# Reading the interface of a minibinder against ribonuclease VapC

The starting design was a 63-residue, three-helix minibinder modelled against the bacterial ribonuclease VapC.

Target: MRALLDVNVLIALMDAGHAHHQIAMNWLDKNLSSGWASCPITQNGCIRIMSQPSYPGALPVAHVAERLAEASESVEHEFWPDSISLLDSGVFNWSSMLGHRQVTDIYLLTLALQHQARFVTLDRRITIDSVKGATAEQLIYLHG

Starting binder: MKRISPLLAVLIIYRIAKKYKNKDLTPEEVAKEFKKMVKKIGNYDVSFITKEELHERYIKYKQ

Binder helix 1 laid P6, L7, V10, L11 and Y14 across a largely nonpolar target surface that included M14, M25, L32 and A71. On one side, the binder's L8, I41 and Y44 gathered around target E70. On the other, R57, K60 and Y61 from binder helix 3 met target D29.

Every structure and binding outcome here was predicted by computer, and none was measured. Swaps always refer to binder residues.

## 1. G42->K

G42, in the loop after binder helix 2, had no stable contact with the target. In the G42->K variant, the predicted interaction was greatly strengthened, and it became the running best.

The lysine lay against target E66 and formed a salt bridge with it. Glycine has no side chain to offer, so the gain probably came from bringing a long, positive one within reach of an acidic patch.

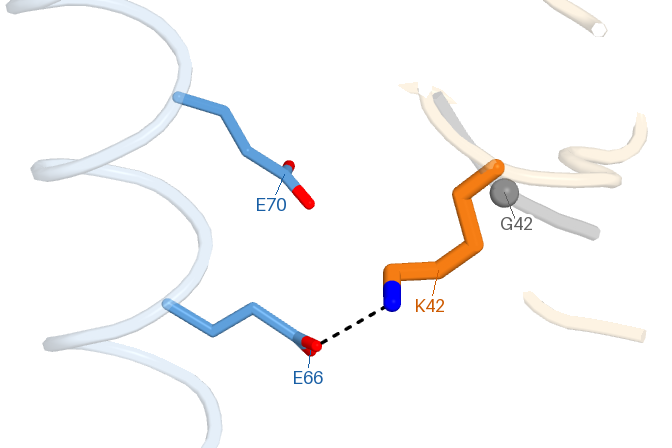
G42->K beside target E66 and E70, with the old residue in gray, the new side chain in orange and target residues in blue. Only one of the repeated predictions is pictured each time, with dashes for its possible hydrogen bonds; a bond that most other predictions lack is treated as absent in the text.

## 2. K2->E + S5->D + L54->I

Binder K2 formed a salt bridge with target E66, S5 grazed target R67, and L54 in helix 3 had no lasting target contact. Bearing these swaps, the binder was predicted to bind more strongly, and all three were carried forward.

E2 formed a salt bridge with target R67, though it sat near the like-charged E66. D5 rested against target M14 and R67, while I54 stayed out of the interface. Acidic residues near R67 plausibly helped, but no swap was isolated.

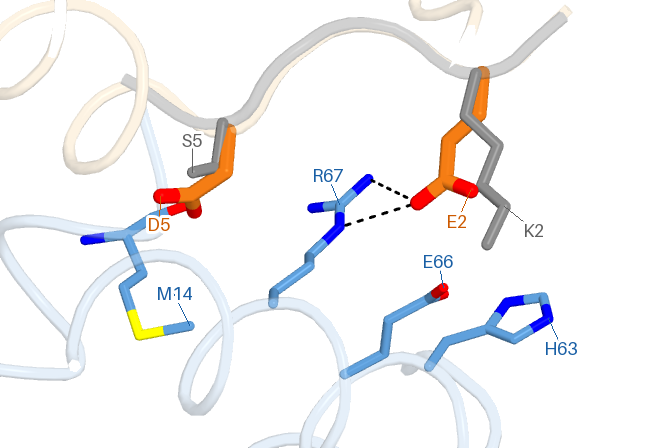
K2->E and S5->D with target M14, H63, E66 and R67.

## 3. L7->F + V10->F + Y14->I

Along binder helix 1, L7 touched target L13, M14 and A71, V10 touched M25, and Y14 touched L32, S33 and E76. This variant's modelled engagement with the target faded sharply, and it was dropped.

Both phenylalanines reached further, F7 to target L28 and W36 and F10 to L28 and D29, while I14 kept only L32. The larger rings may have crowded the helix, or losing the ring at position 14 may have been costly.

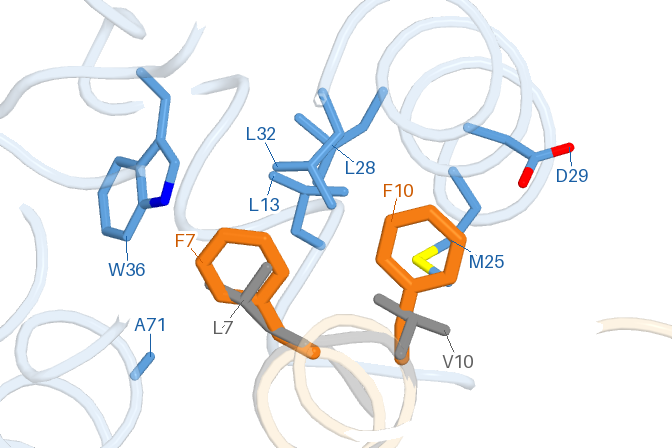
L7->F and V10->F among target L13, M25, L28, D29, L32, W36 and A71.

## 4. Y44->F

The binder's loop residue Y44 lay against target E70 and hydrogen-bonded to it. Predicted affinity following Y44->F turned out lower, so the tyrosine stayed.

F44 still touched E70 but had no hydroxyl to donate a hydrogen bond. Since only that group was removed, the bond was probably worth having.

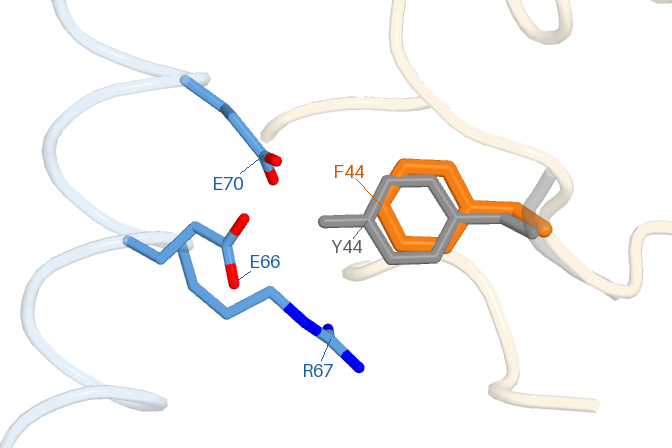
Y44->F near target E66, R67 and E70.

## 5. E2->R + L11->E + K42->I

Binder E2 paired with target R67, L11 nestled against L32, A71 and S74, and K42 paired with E66. The takeaway was that predicted binding deteriorated badly, and the running best stood.

No reliable pose emerged, leaving no new contacts to read. Likely liabilities were a charge placed on a largely nonpolar patch at position 11 and an isoleucine unable to form K42's salt bridge.

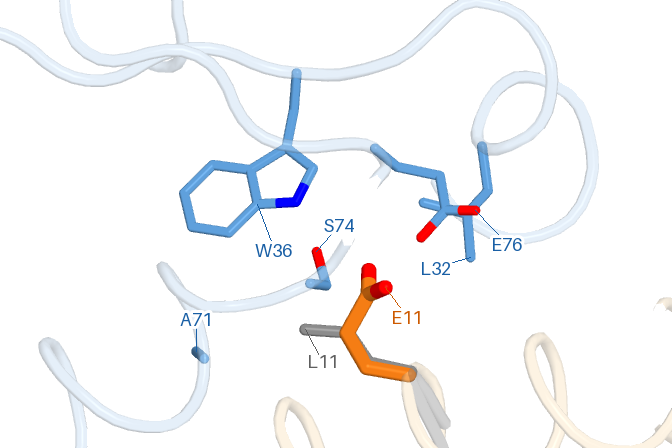
L11->E, overlaid on the earlier pose, with target L32, W36, A71, S74 and E76.

## 6. D5->Q + L7->Y + R57->H

Binder D5 touched target M14 and R67, L7 sat against L13, M14 and A71, and R57 formed a salt bridge with D29. With these swaps in place, the binder appeared to underperform the running best in the prediction, and none was kept.

Y7 gained a hydrogen bond to the backbone of target R67, but Q5 lost M14 and H57 only brushed D29. Histidine is shorter than arginine and usually neutral, so the missing salt bridge may have contributed.

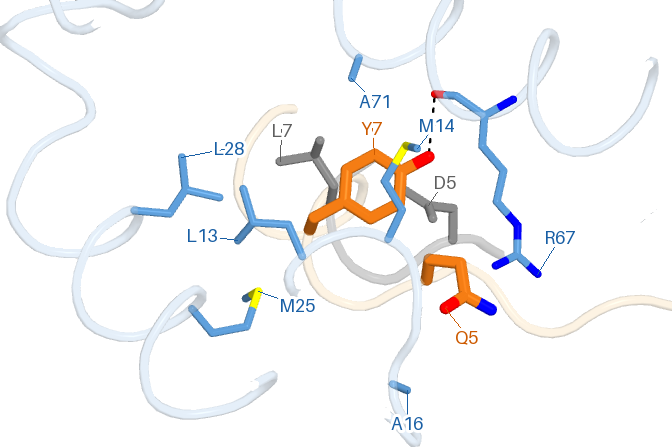
L7->Y and D5->Q with target residues including L13, M14, R67 and A71.

## 7. D5->E + Y14->N + K42->R

Binder D5 lay against target M14 and R67, Y14 covered L32, S33 and E76, and K42 paired with E66. In this variant, the computed interaction was greatly weakened, and it was set aside.

The binder docked differently, with E5 by target L32 and E76, N14 by M14 and R67, and R42 paired with D29. Two swaps preserved charge, yet the arrangement was lost. Trading a broad ring for a small polar group at position 14 was one possible cause.

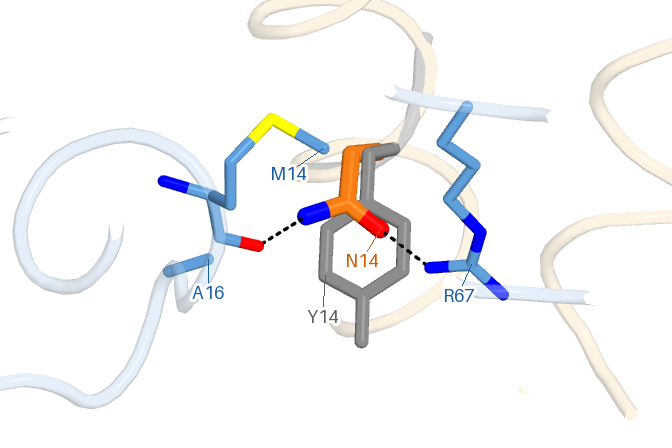
Y14->N with target M14, A16 and R67, the earlier binder overlaid on the variant's pose.

## 8. E2->Q + K42->F + Y44->S

In the binder's loops, E2 and K42 formed salt bridges with target R67 and E66 respectively, and Y44 hydrogen-bonded to E70. Bearing these swaps, the binder was expected to bind far less strongly, and the running best remained.

Q2 touched target H63, F42 leaned on E66 and R67, and S44 made no stable contact. All the original polar links from these positions were gone, and simple packing apparently could not replace them.

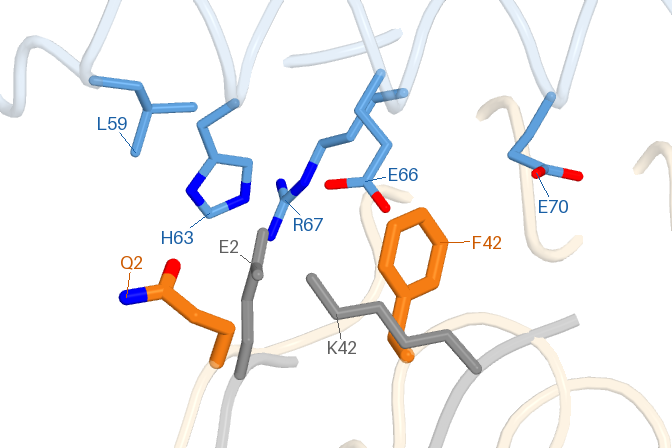
E2->Q and K42->F with target L59, H63, E66, R67 and E70.

## 9. R57->Y

R57 on binder helix 3 formed a salt bridge with target D29. The R57->Y variant's predicted engagement fell away steeply, so arginine was retained.

The model could not place this binder with confidence. Coming from a single swap, that suggested R57 was an anchor which a neutral, rigid ring could not replace, even with binder K60 still present.

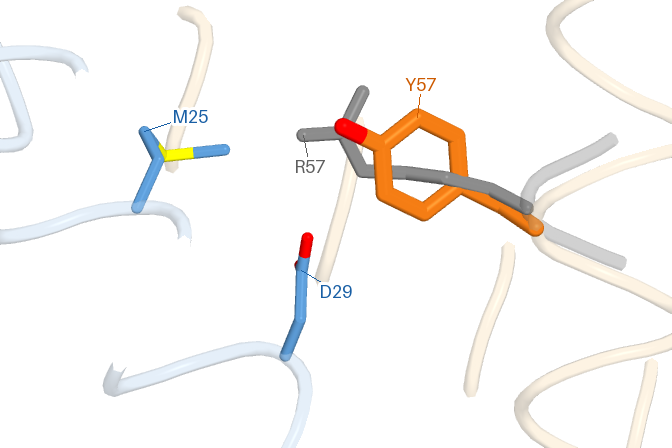
R57->Y with target M25 and D29.

## 10. L7->M + L8->D + Y44->T

Binder L7 touched target L13, M14 and A71, while L8 and Y44 both lay against E70. Computed affinity following these swaps turned out much lower, and they were discarded.

There was no trustworthy pose to inspect. D8 would have put a negative charge beside target E70, and T44 was probably too short to reach that residue, but the causes could not be separated.

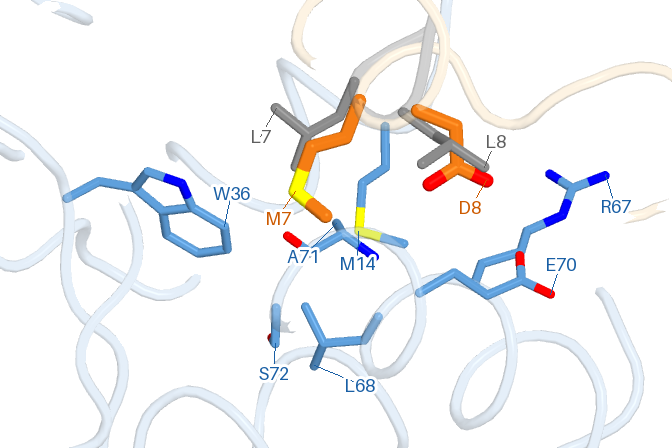
L7->M and L8->D, overlaid on the earlier pose, with target residues including M14, W36, E70 and A71.

## 11. P6->R + L11->M + R57->K

Binder P6 sat against target M14, A16 and H21, L11 against L32, A71 and S74, and R57 paired with D29. The takeaway here was a severe deterioration in predicted binding, leaving the running best unchanged.

K57 kept the salt bridge, and M11 exchanged target S74 for W36. R6 lost target M14, and the binder's E2 and D5 lost their hold on R67. Replacing the compact proline at the start of helix 1 may have unsettled the preceding loop.

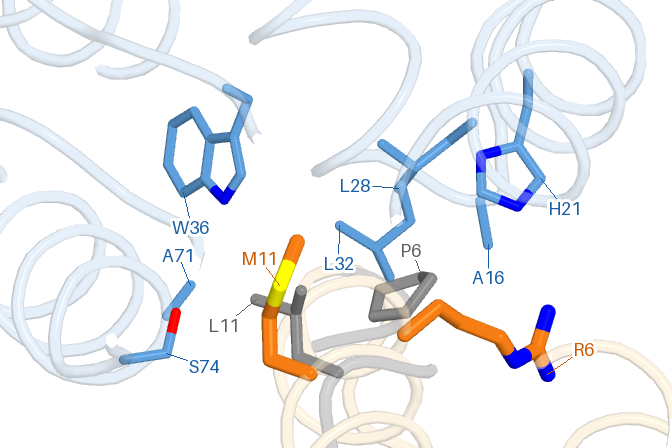
P6->R and L11->M with target A16, H21, L28, L32, W36, A71 and S74.

## 12. E2->R + Y14->F + M37->E

Binder E2 paired with target R67 near E66, Y14 covered L32, S33 and E76, and M37 in helix 2 had no stable target contact. With these swaps in place, the binder was predicted to outbind the running best, and it took over that role.

R2 touched target H63 and paired with E66, although it sat near the like-charged R67. F14 kept the tyrosine's contacts, and E37 stayed clear of the target. Binder D5 now formed a salt bridge with R67, and K42 added one with E70. This charge network might explain the gain, though no individual swap could be credited.

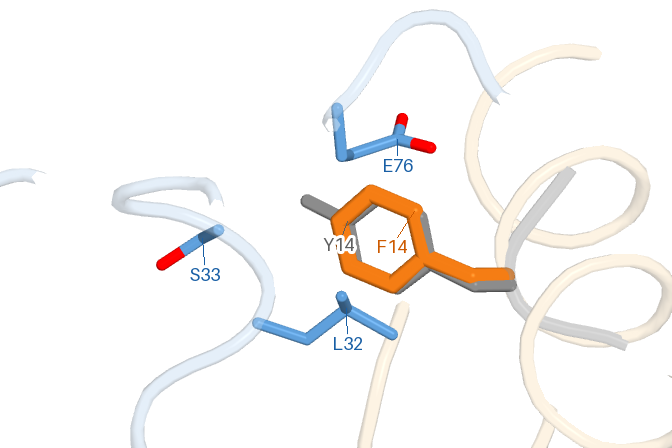
Y14->F against target L32, S33 and E76.

## 13. D5->N

Binder D5 lay against target M14 and formed a salt bridge with R67. In the D5->N variant, the modelled interaction was drastically weakened, so aspartate stayed.

The binder adopted another pose, with N5 by target L32 and E76. Asparagine is about the size of aspartate but neutral, suggesting that the charge helped hold this design in position.

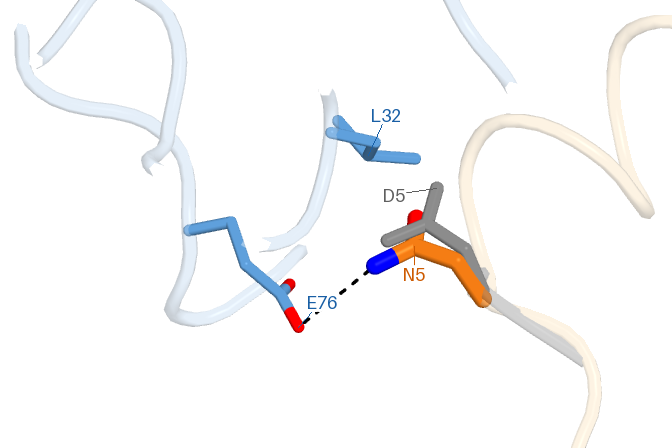
D5->N with target L32 and E76, the earlier binder overlaid on the variant's pose.

## 14. L8->N + L11->E + K42->E

Binder L8 touched target E70, L11 sat against L32, A71 and S74, and K42 bridged E66 and E70. Bearing these swaps, the binder was predicted to bind much more weakly, and it was not kept.

As with the earlier candidate containing L11->E, no dependable pose was found. Here E42 would also have faced acidic target residues, probably turning attraction into repulsion.

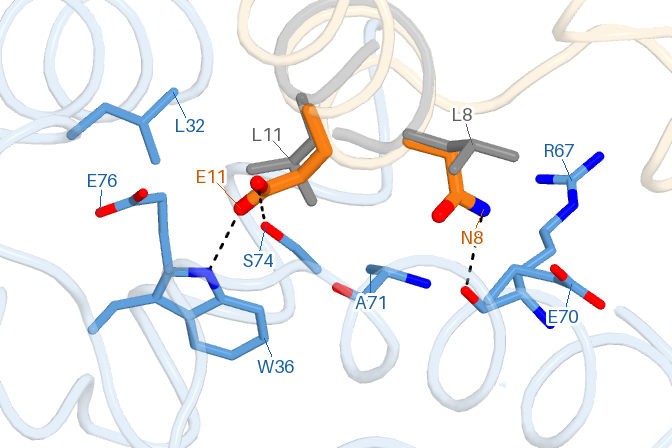
L11->E and L8->N with target L32, W36, R67, E70, A71, S74 and E76.

## 15. D5->L

Binder D5 again started against target M14, paired with R67. The D5->L variant's computed engagement dropped markedly, and the running best held.

The pose shifted, leaving L5 with only a backbone hydrogen bond to target H21, while binder R2 lost H63 and E66. A nonpolar side chain apparently could not substitute for the charge pairing, despite M14 being nearby.

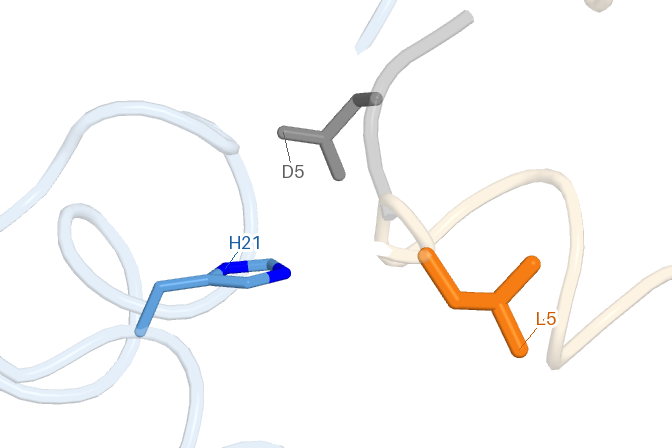
D5->L with target H21, the earlier binder overlaid on the variant's pose.

## 16. Y44->M

Binder Y44 still rested on target E70 and hydrogen-bonded to it. Predicted affinity following Y44->M turned out lower, and the swap was not adopted.

M44 made no lasting target contact, and binder R2 moved from target H63 and E66 toward R67 and E70. Together with Y44->F, this suggested that tyrosine's ring held its hydroxyl where E70 could use it.

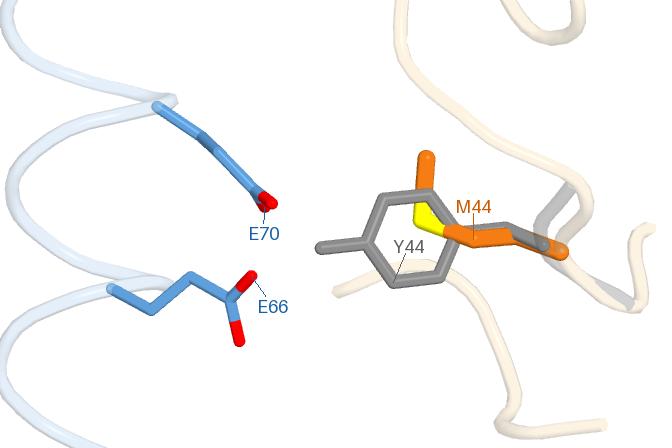
Y44->M near target E66 and E70.

## What the predictions favored

Candidate 12 was the best overall, with a confidently modelled interface and much stronger predicted binding than the start. Its net changes were K2->R + S5->D + Y14->F + M37->E + G42->K + L54->I.

Final binder: MRRIDPLLAVLIIFRIAKKYKNKDLTPEEVAKEFKKEVKKIKNYDVSFITKEEIHERYIKYKQ

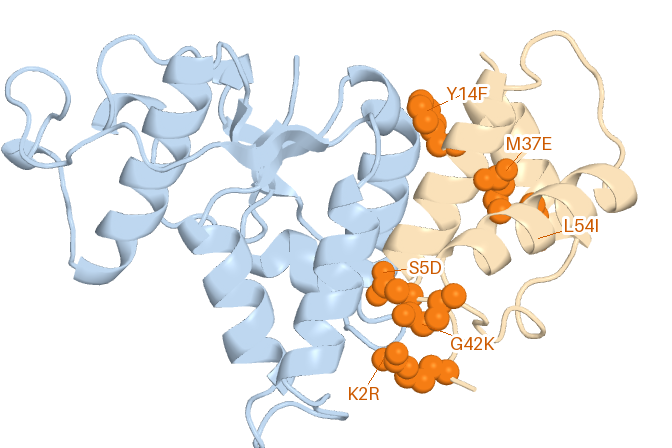
The final complex, with the target in pale blue, the binder in pale orange and side chains that differ from the start as orange spheres.

The predictions favored a nonpolar face on binder helix 1: proline at 6, aliphatic side chains at 7, 8, 10 and 11, and an aromatic ring at 14. Candidates with rings at 7 or 10, or acids at 8 or 11, fared worse, although those swaps always came with others.

Single swaps gave the clearest evidence at the polar rim. They favored binder K42 beside target E66 and E70, D5 against R67, Y44 donating a hydrogen bond to E70, and R57 at D29, where K60 and Y61 also made contact. Binder position 2 accommodated either charge, since target E66 and R67 were both within reach.

The changes to avoid, by these predictions, were neutralizing the binder's D5 or R57, removing the hydroxyl of Y44, and facing the target's acidic patch with more acid at 8 or 42.